# Mutating a helical minibinder against the glucose-specific EIIA component

The surface this binder covers is a stretch of strands, flanked by loops and a short helical region, where hydrophobic side chains lie among polar groups and lysines. It belongs to the glucose-specific EIIA component of the PTS system from Gammaproteobacteria.

Target sequence: MTMSDKPSSQLTKLDFVAPISGEALPLTEHYEPVISHGLQGQGIMLKPLGSRLVAPCDGVVTEVAATSHQIKLQASHGVIVELTCGSSAITTHGVGFTRKINLGQRVKQGDPLIELDLINIRKQLPHLDIALLISHGVLTTKPHYGSVRVAEETVLTGIIKQK

The starting binder, 67 residues with two helices facing the target: SNFTPEELREMIEEQWERFEEFEEEVQELGEPSEEEEEEIEAILDEFEEEFELLQKMLREEQLKELQ

This is the structural model for those sequences.
Amino acid sequence: MTMSDKPSSQLTKLDFVAPISGEALPLTEHYEPVISHGLQGQGIMLKPLGSRLVAPCDGVVTEVAATSHQIKLQASHGVIVELTCGSSAITTHGVGFTRKINLGQRVKQGDPLIELDLINIRKQLPHLDIALLISHGVLTTKPHYGSVRVAEETVLTGIIKQK
Amino acid sequence: SNFTPEELREMIEEQWERFEEFEEEVQELGEPSEEEEEEIEAILDEFEEEFELLQKMLREEQLKELQ
């Protein structure tokens, strides 16, 4: 860049809605240490009360775990969003997770991604925590805690740099 | 270095409050002059730099906690 060029200073906010009905809580309360310590990305956790997990934003499905417990979306501006359900112990079998999307599918905010069989999952894992994580493309995030209904409340706001 | 992850999260939360107050001030300004636009851009650069610093510090302290 030349001496006269300024770096871009324009900051844009992106909102992510509740991907599931339940209680939105600090990520530090997630039972998986690599998640609760922020090493998989910044974000928020939810203790689910509903069984329908939906897209928290518009995007394209870029990864789906073989066990259907983890999904990545590419949102606008190259932001990478991860939804992770449960622990790696139950993800090896996929019990209780029914995928509603395919790799490469375009989704809109609120579109169904995974149907959870909470009764069956909780027999194997009595504490089921959902993580909504931003792994790439945001400067910082602001969580919004409390009781939330799927797709109705913003639970996370991110700031991104815009050209 | 001398801040815990919790202290850094609080500092980030405070910076978010300042950013949102600034956004409200800009919205209330209406149509900014060319001089006001330049001032707004400079202030946004400061927010970006401070958020970047706080997030980097938080990341470093989070890594220390997990060893």

All structures and outcomes here are model predictions, not experimental results. Each mutant changes one binder residue and is compared with the incumbent, the best design so far.

## Gln55→Tyr

Gln55, on helix 2, hydrogen-bonds to the target's Gln42 and Thr140 and rests against the latter. The predicted binding call is much weakened relative to the incumbent. No reliable pose emerges, but a bulky ring plausibly fits this polar spot poorly.

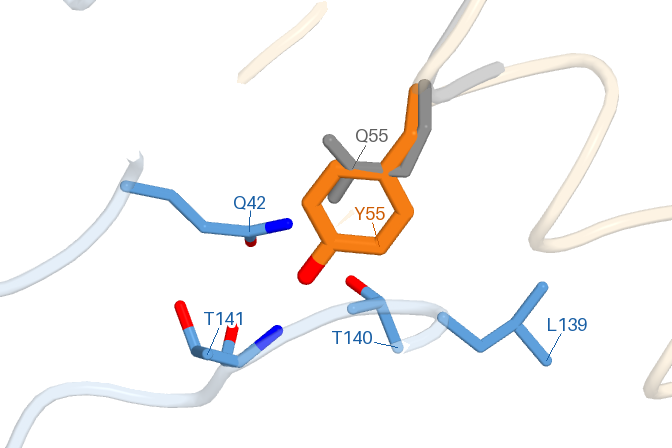
Gln55→Tyr overlaid on the earlier pose near target Gln42, Leu139, Thr140 and Thr141, with the old side chain gray, the new one orange and target residues blue. Dashes in these pictures mark polar contacts in a single prediction; the description keeps to bonds found in a majority of the models.

## Glu37→Gln

Glu37, on helix 2, has no lasting contact with the target. With Gln introduced, predicted affinity holds about steady. The amide only grazes target Gln10, so this charge seems to matter little.

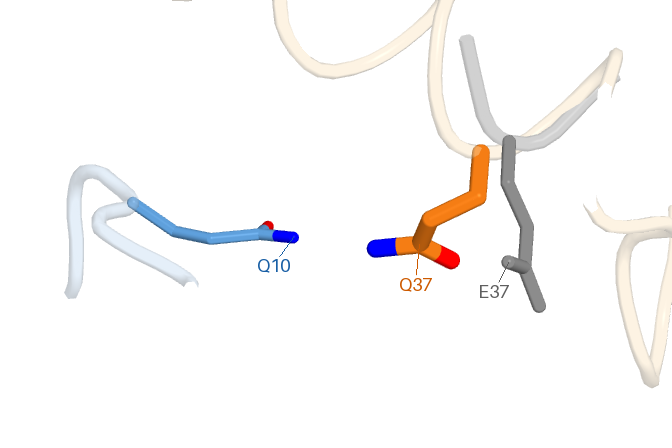
Glu37→Gln with target Gln10.

## Glu23→Arg

Glu23, on helix 1, forms a salt bridge with target Lys13. In a word, the prediction for Arg is worse, and by a lot. The mutant cannot be placed with confidence; presumably an attraction has become a repulsion between positive charges.

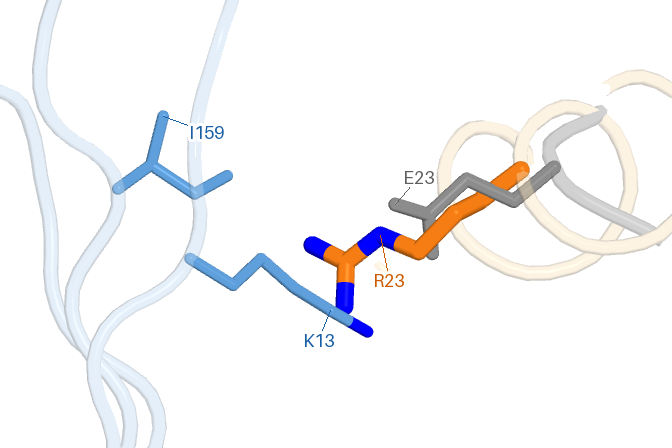
Glu23→Arg overlaid on the earlier pose near target Lys13 and Ile159.

## Phe51→His

Phe51, on helix 2, lies against the target's Leu139, Thr140 and Ile159. Modelled binding comes out far weaker with His. There is no trustworthy pose to inspect, though a smaller, polar ring is probably a poor partner for this largely hydrophobic patch.

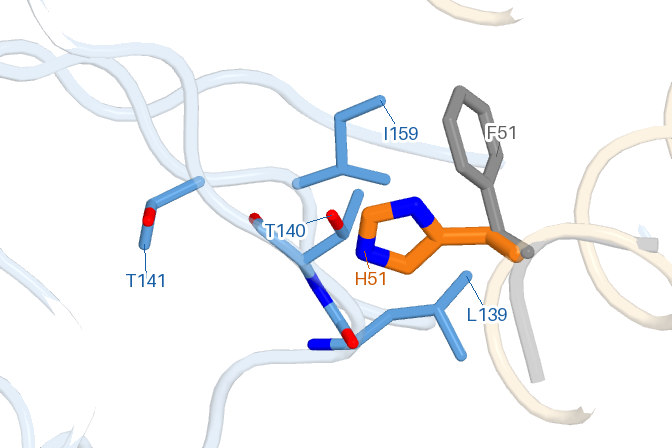
Phe51→His overlaid on the earlier pose near target Leu139, Thr140, Thr141 and Ile159.

## Leu66→Tyr

Leu66, at the end of helix 2, touches target His37 and Leu39. With Tyr introduced, predicted affinity rises, and this mutant becomes the incumbent. The ring keeps both contacts and also reaches target Pro33 and Val34, likely burying more nonpolar surface.

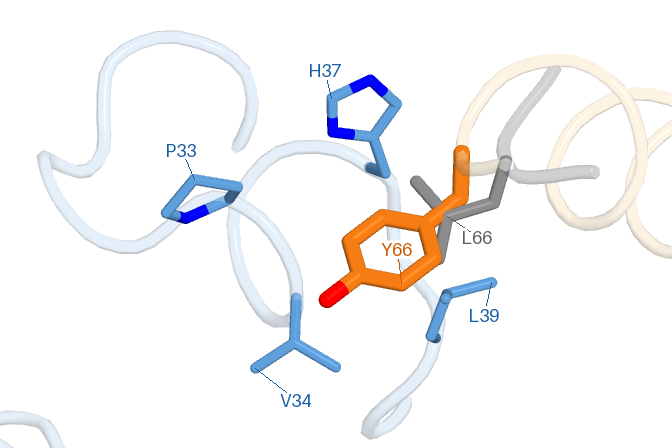
Leu66→Tyr with target Pro33, Val34, His37 and Leu39.

## Glu48→Asp

Glu48, on helix 2, lies along the target's Leu11, Leu139 and Lys161, forming a salt bridge with the lysine. I'd sum up the prediction for Asp as far worse.

The salt bridge and Leu11 contact survive, but packing against Leu139 and Lys161 goes. Elsewhere, binder Trp16 loses a hydrogen bond to target Thr140, while binder Gln55 regains one to target Gln42. Charge alone appears insufficient without glutamate's extra methylene.

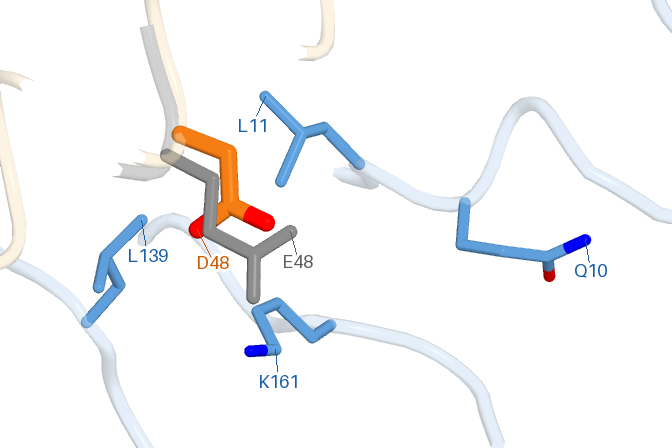
Glu48→Asp with target Gln10, Leu11, Leu139 and Lys161.

## Leu44→Ile

Leu44, on helix 2, just brushes target Gln10 and Leu11. The computed binding call for Ile is weakened. It sits against target Ser9 and Leu11, but binder Trp16 loses its hydrogen bond to target Thr140. The local contacts don't explain the drop; perhaps beta branching disturbs the helix.

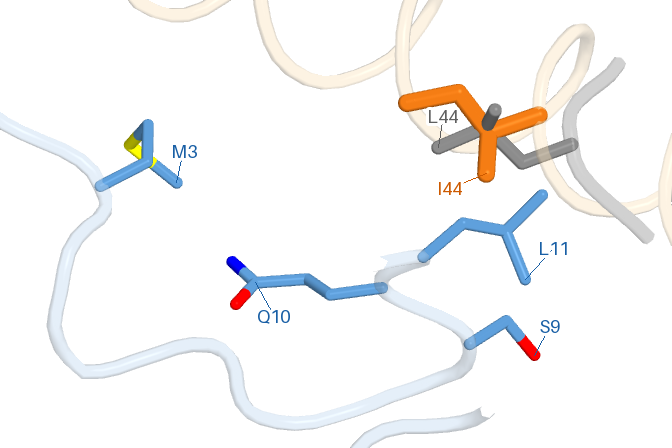
Leu44→Ile with target Met3, Ser9, Gln10 and Leu11.

## Phe51→Met

Phe51 covers the target's Leu139, Thr140 and Ile159. With Met in its place, predicted affinity falls sharply.

Met keeps the first two contacts and misses Ile159. Binder Phe47 picks up target Leu11 and Ile159, but binder Trp16 loses target Thr157 and binder Glu48 loses target Leu139. Taken with the His result, this suggests the site needs both hydrophobicity and a broad, rigid shape.

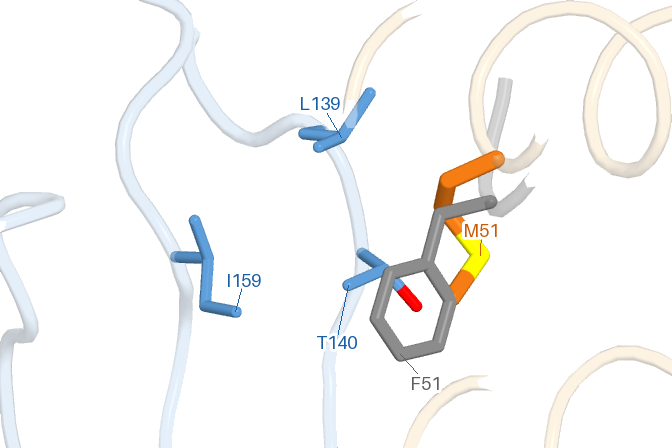
Phe51→Met with target Leu139, Thr140 and Ile159.

## Leu63→Val

Leu63, late in helix 2, rests on target Leu39. My word for the prediction is neutral, and the incumbent stays. The shorter Val hardly reaches Leu39, so that contact probably contributes little.

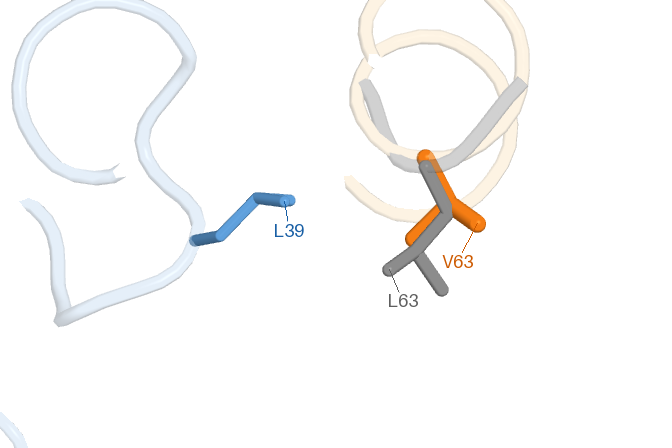
Leu63→Val with target Leu39.

## Glu48→Lys

Glu48 combines packing on the target's Leu11, Leu139 and Lys161 with a salt bridge to Lys161. Predicted binding is weakened with Lys.

The new chain still touches both leucines, and binder Leu44 gains target Gln10, but the Lys161 interactions vanish. Since Asp costs more than this charge reversal, I infer that reach matters at least as much as charge, and Glu supplies both.

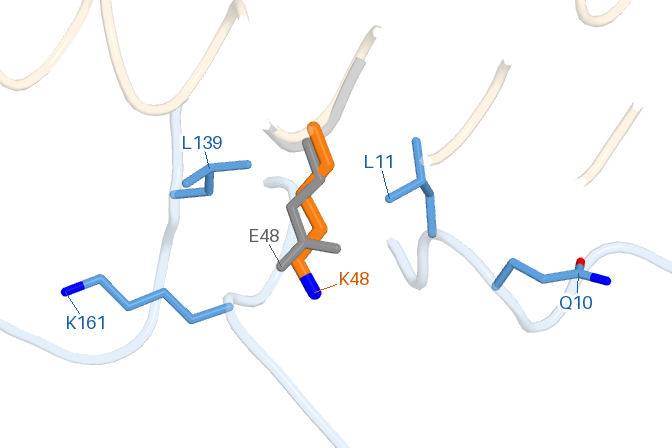
Glu48→Lys with target Gln10, Leu11, Leu139 and Lys161.

## Gln55→Tyr alongside Tyr66

In the current incumbent, Gln55 touches and hydrogen-bonds to target Thr140, with no bond to Gln42. With Tyr introduced, modelled affinity falls.

The ring leans on target Gln42 and gives up Thr140. Binder Trp16 loses its Thr140 hydrogen bond and Thr157 contact, and binder Glu48 stops packing against target Lys161. The extra bulk seems to unsettle a wider area.

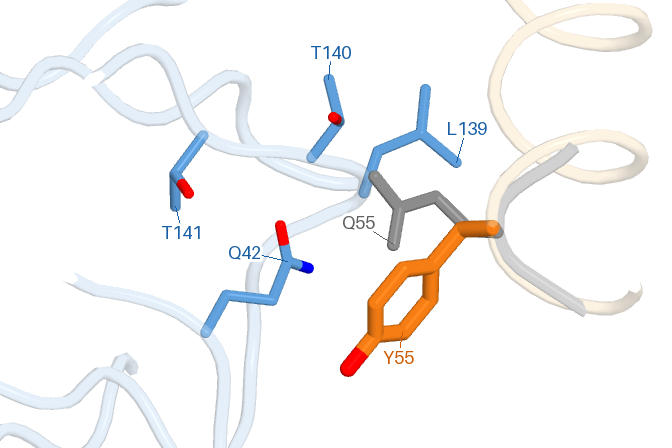
Gln55→Tyr with target Gln42, Leu139, Thr140 and Thr141.

## Gln55→Glu

Gln55 again starts with target Thr140 as its only partner. In a word, Glu is predicted to be better, and it joins Tyr66 in the new incumbent.

It keeps the Thr140 contacts and hydrogen-bonds to target Gln42 too. The original Gln made both bonds in the starting design, so the advantage may be that a similarly sized carboxylate accepts them more strongly.

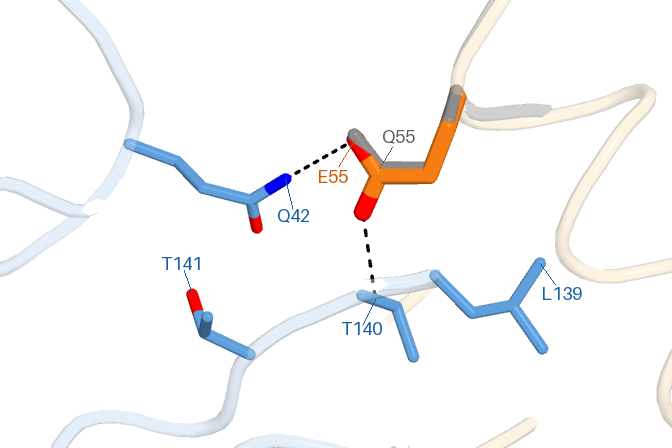
Gln55→Glu with target Gln42, Leu139, Thr140 and Thr141.

## Arg59→Phe

Arg59, on helix 2, began by touching target Leu39 and bonding to its backbone, but has no persistent contact in the incumbent. The predicted binding call is essentially unchanged, so Arg stays. Phe settles against Leu39, a contact apparently worth little.

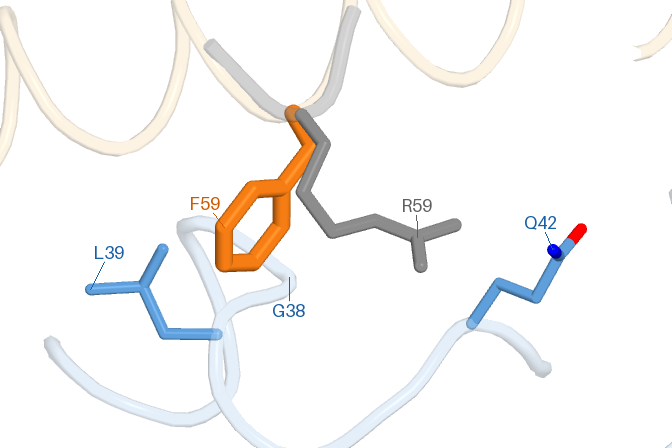
Arg59→Phe with target Gly38, Leu39 and Gln42.

## Glu37→Gln alongside Glu55 and Tyr66

Glu37 still has no regular partner on the target. With Gln introduced, computed affinity stays about level. Gln finds no partner either, consistent with a position outside the working interface.

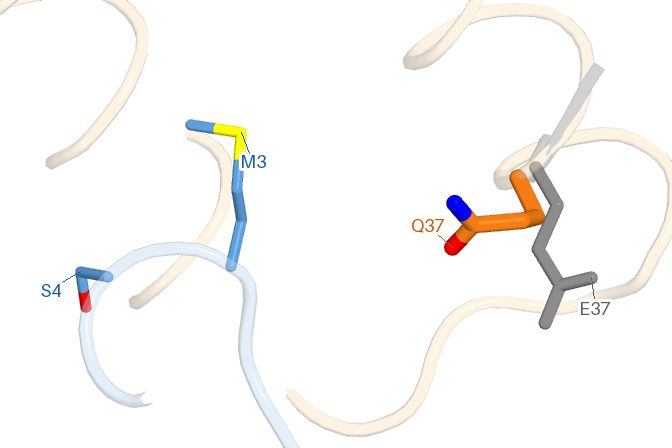
Glu37→Gln with target Met3 and Ser4.

## Glu65→Thr

Glu65, near the end of helix 2, lies against target His37. I'd call the prediction neutral, and Glu is kept. Thr preserves that contact, and binder Gln62 gains one with target Gly38, so the acid looks dispensable.

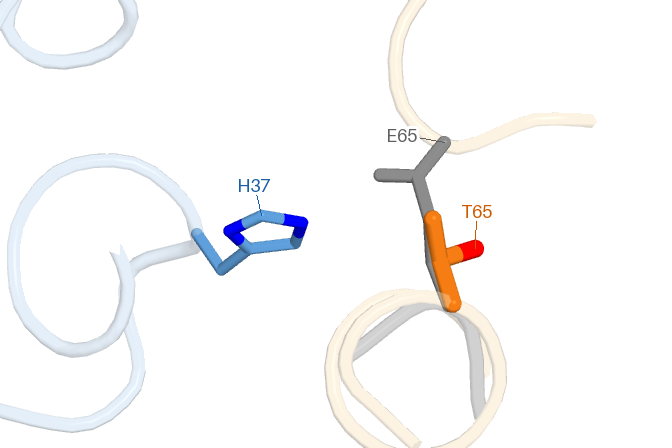
Glu65→Thr with target His37.

## Glu55→Lys

Glu55 hydrogen-bonds to the target's Gln42 and Thr140 and sits against Thr140. With Lys, predicted binding is greatly weakened.

Lys bonds to the backbone of target Val138 instead. Binder Trp16 loses its hydrogen bond to target Thr140, and binder Glu48 loses target Leu11. An ammonium group can only donate hydrogen bonds, whereas this site seems to want a compact acceptor.

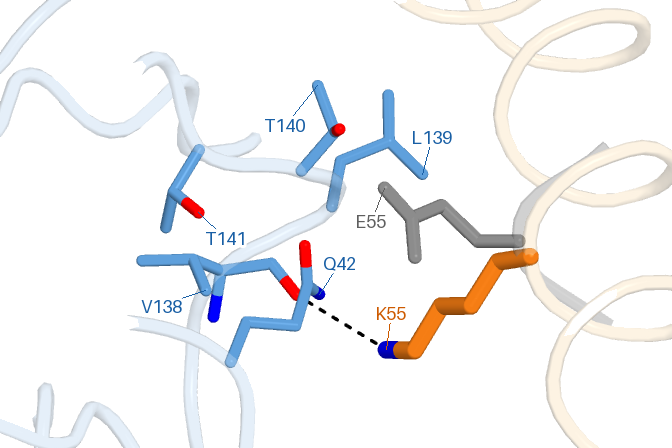
Glu55→Lys with target Gln42, Val138, Leu139, Thr140 and Thr141.

## What this target wants from a binder

The best design carries Gln55→Glu/Leu66→Tyr. It is predicted to bind far better than the start, with a confidently modelled interface.

Final sequence: SNFTPEELREMIEEQWERFEEFEEEVQELGEPSEEEEEEIEAILDEFEEEFELLEKMLREEQLKEYQ

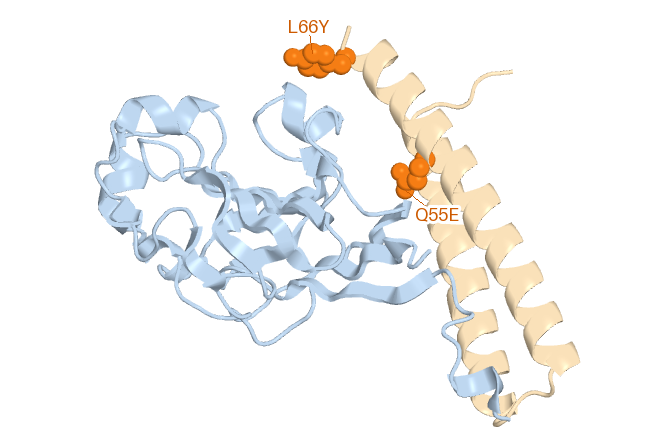
The final complex, with the target pale blue, the binder pale orange and the mutated side chains as orange spheres.

The predictions favor an aromatic core. Binder Phe51 covers target Leu139, Thr140 and Ile159, and neither His nor Met replaces it. Binder Trp16 and Phe19 are untested but contact the target broadly, Trp16 from Thr140 to Lys142 plus Thr157 and Ile159, and Phe19 at Leu11, Lys13 and Ile159.

Around that core, they favor glutamates facing the target's lysines: binder Glu23 with Lys13, Glu48 with Lys161, and the untested Glu20 and Glu52 with Lys142 and Lys161. Binder position 55 does best with Glu accepting hydrogen bonds from target Gln42 and Thr140, and position 66 with Tyr spanning target Pro33, Val34, His37 and Leu39.

On this evidence, avoid positive charge at binder positions 23, 48 and 55, a shorter acid at 48, Tyr at 55 and Ile at 44. Binder positions 37, 59, 63 and 65 tolerate the substitutions tried, with no clear predicted gain.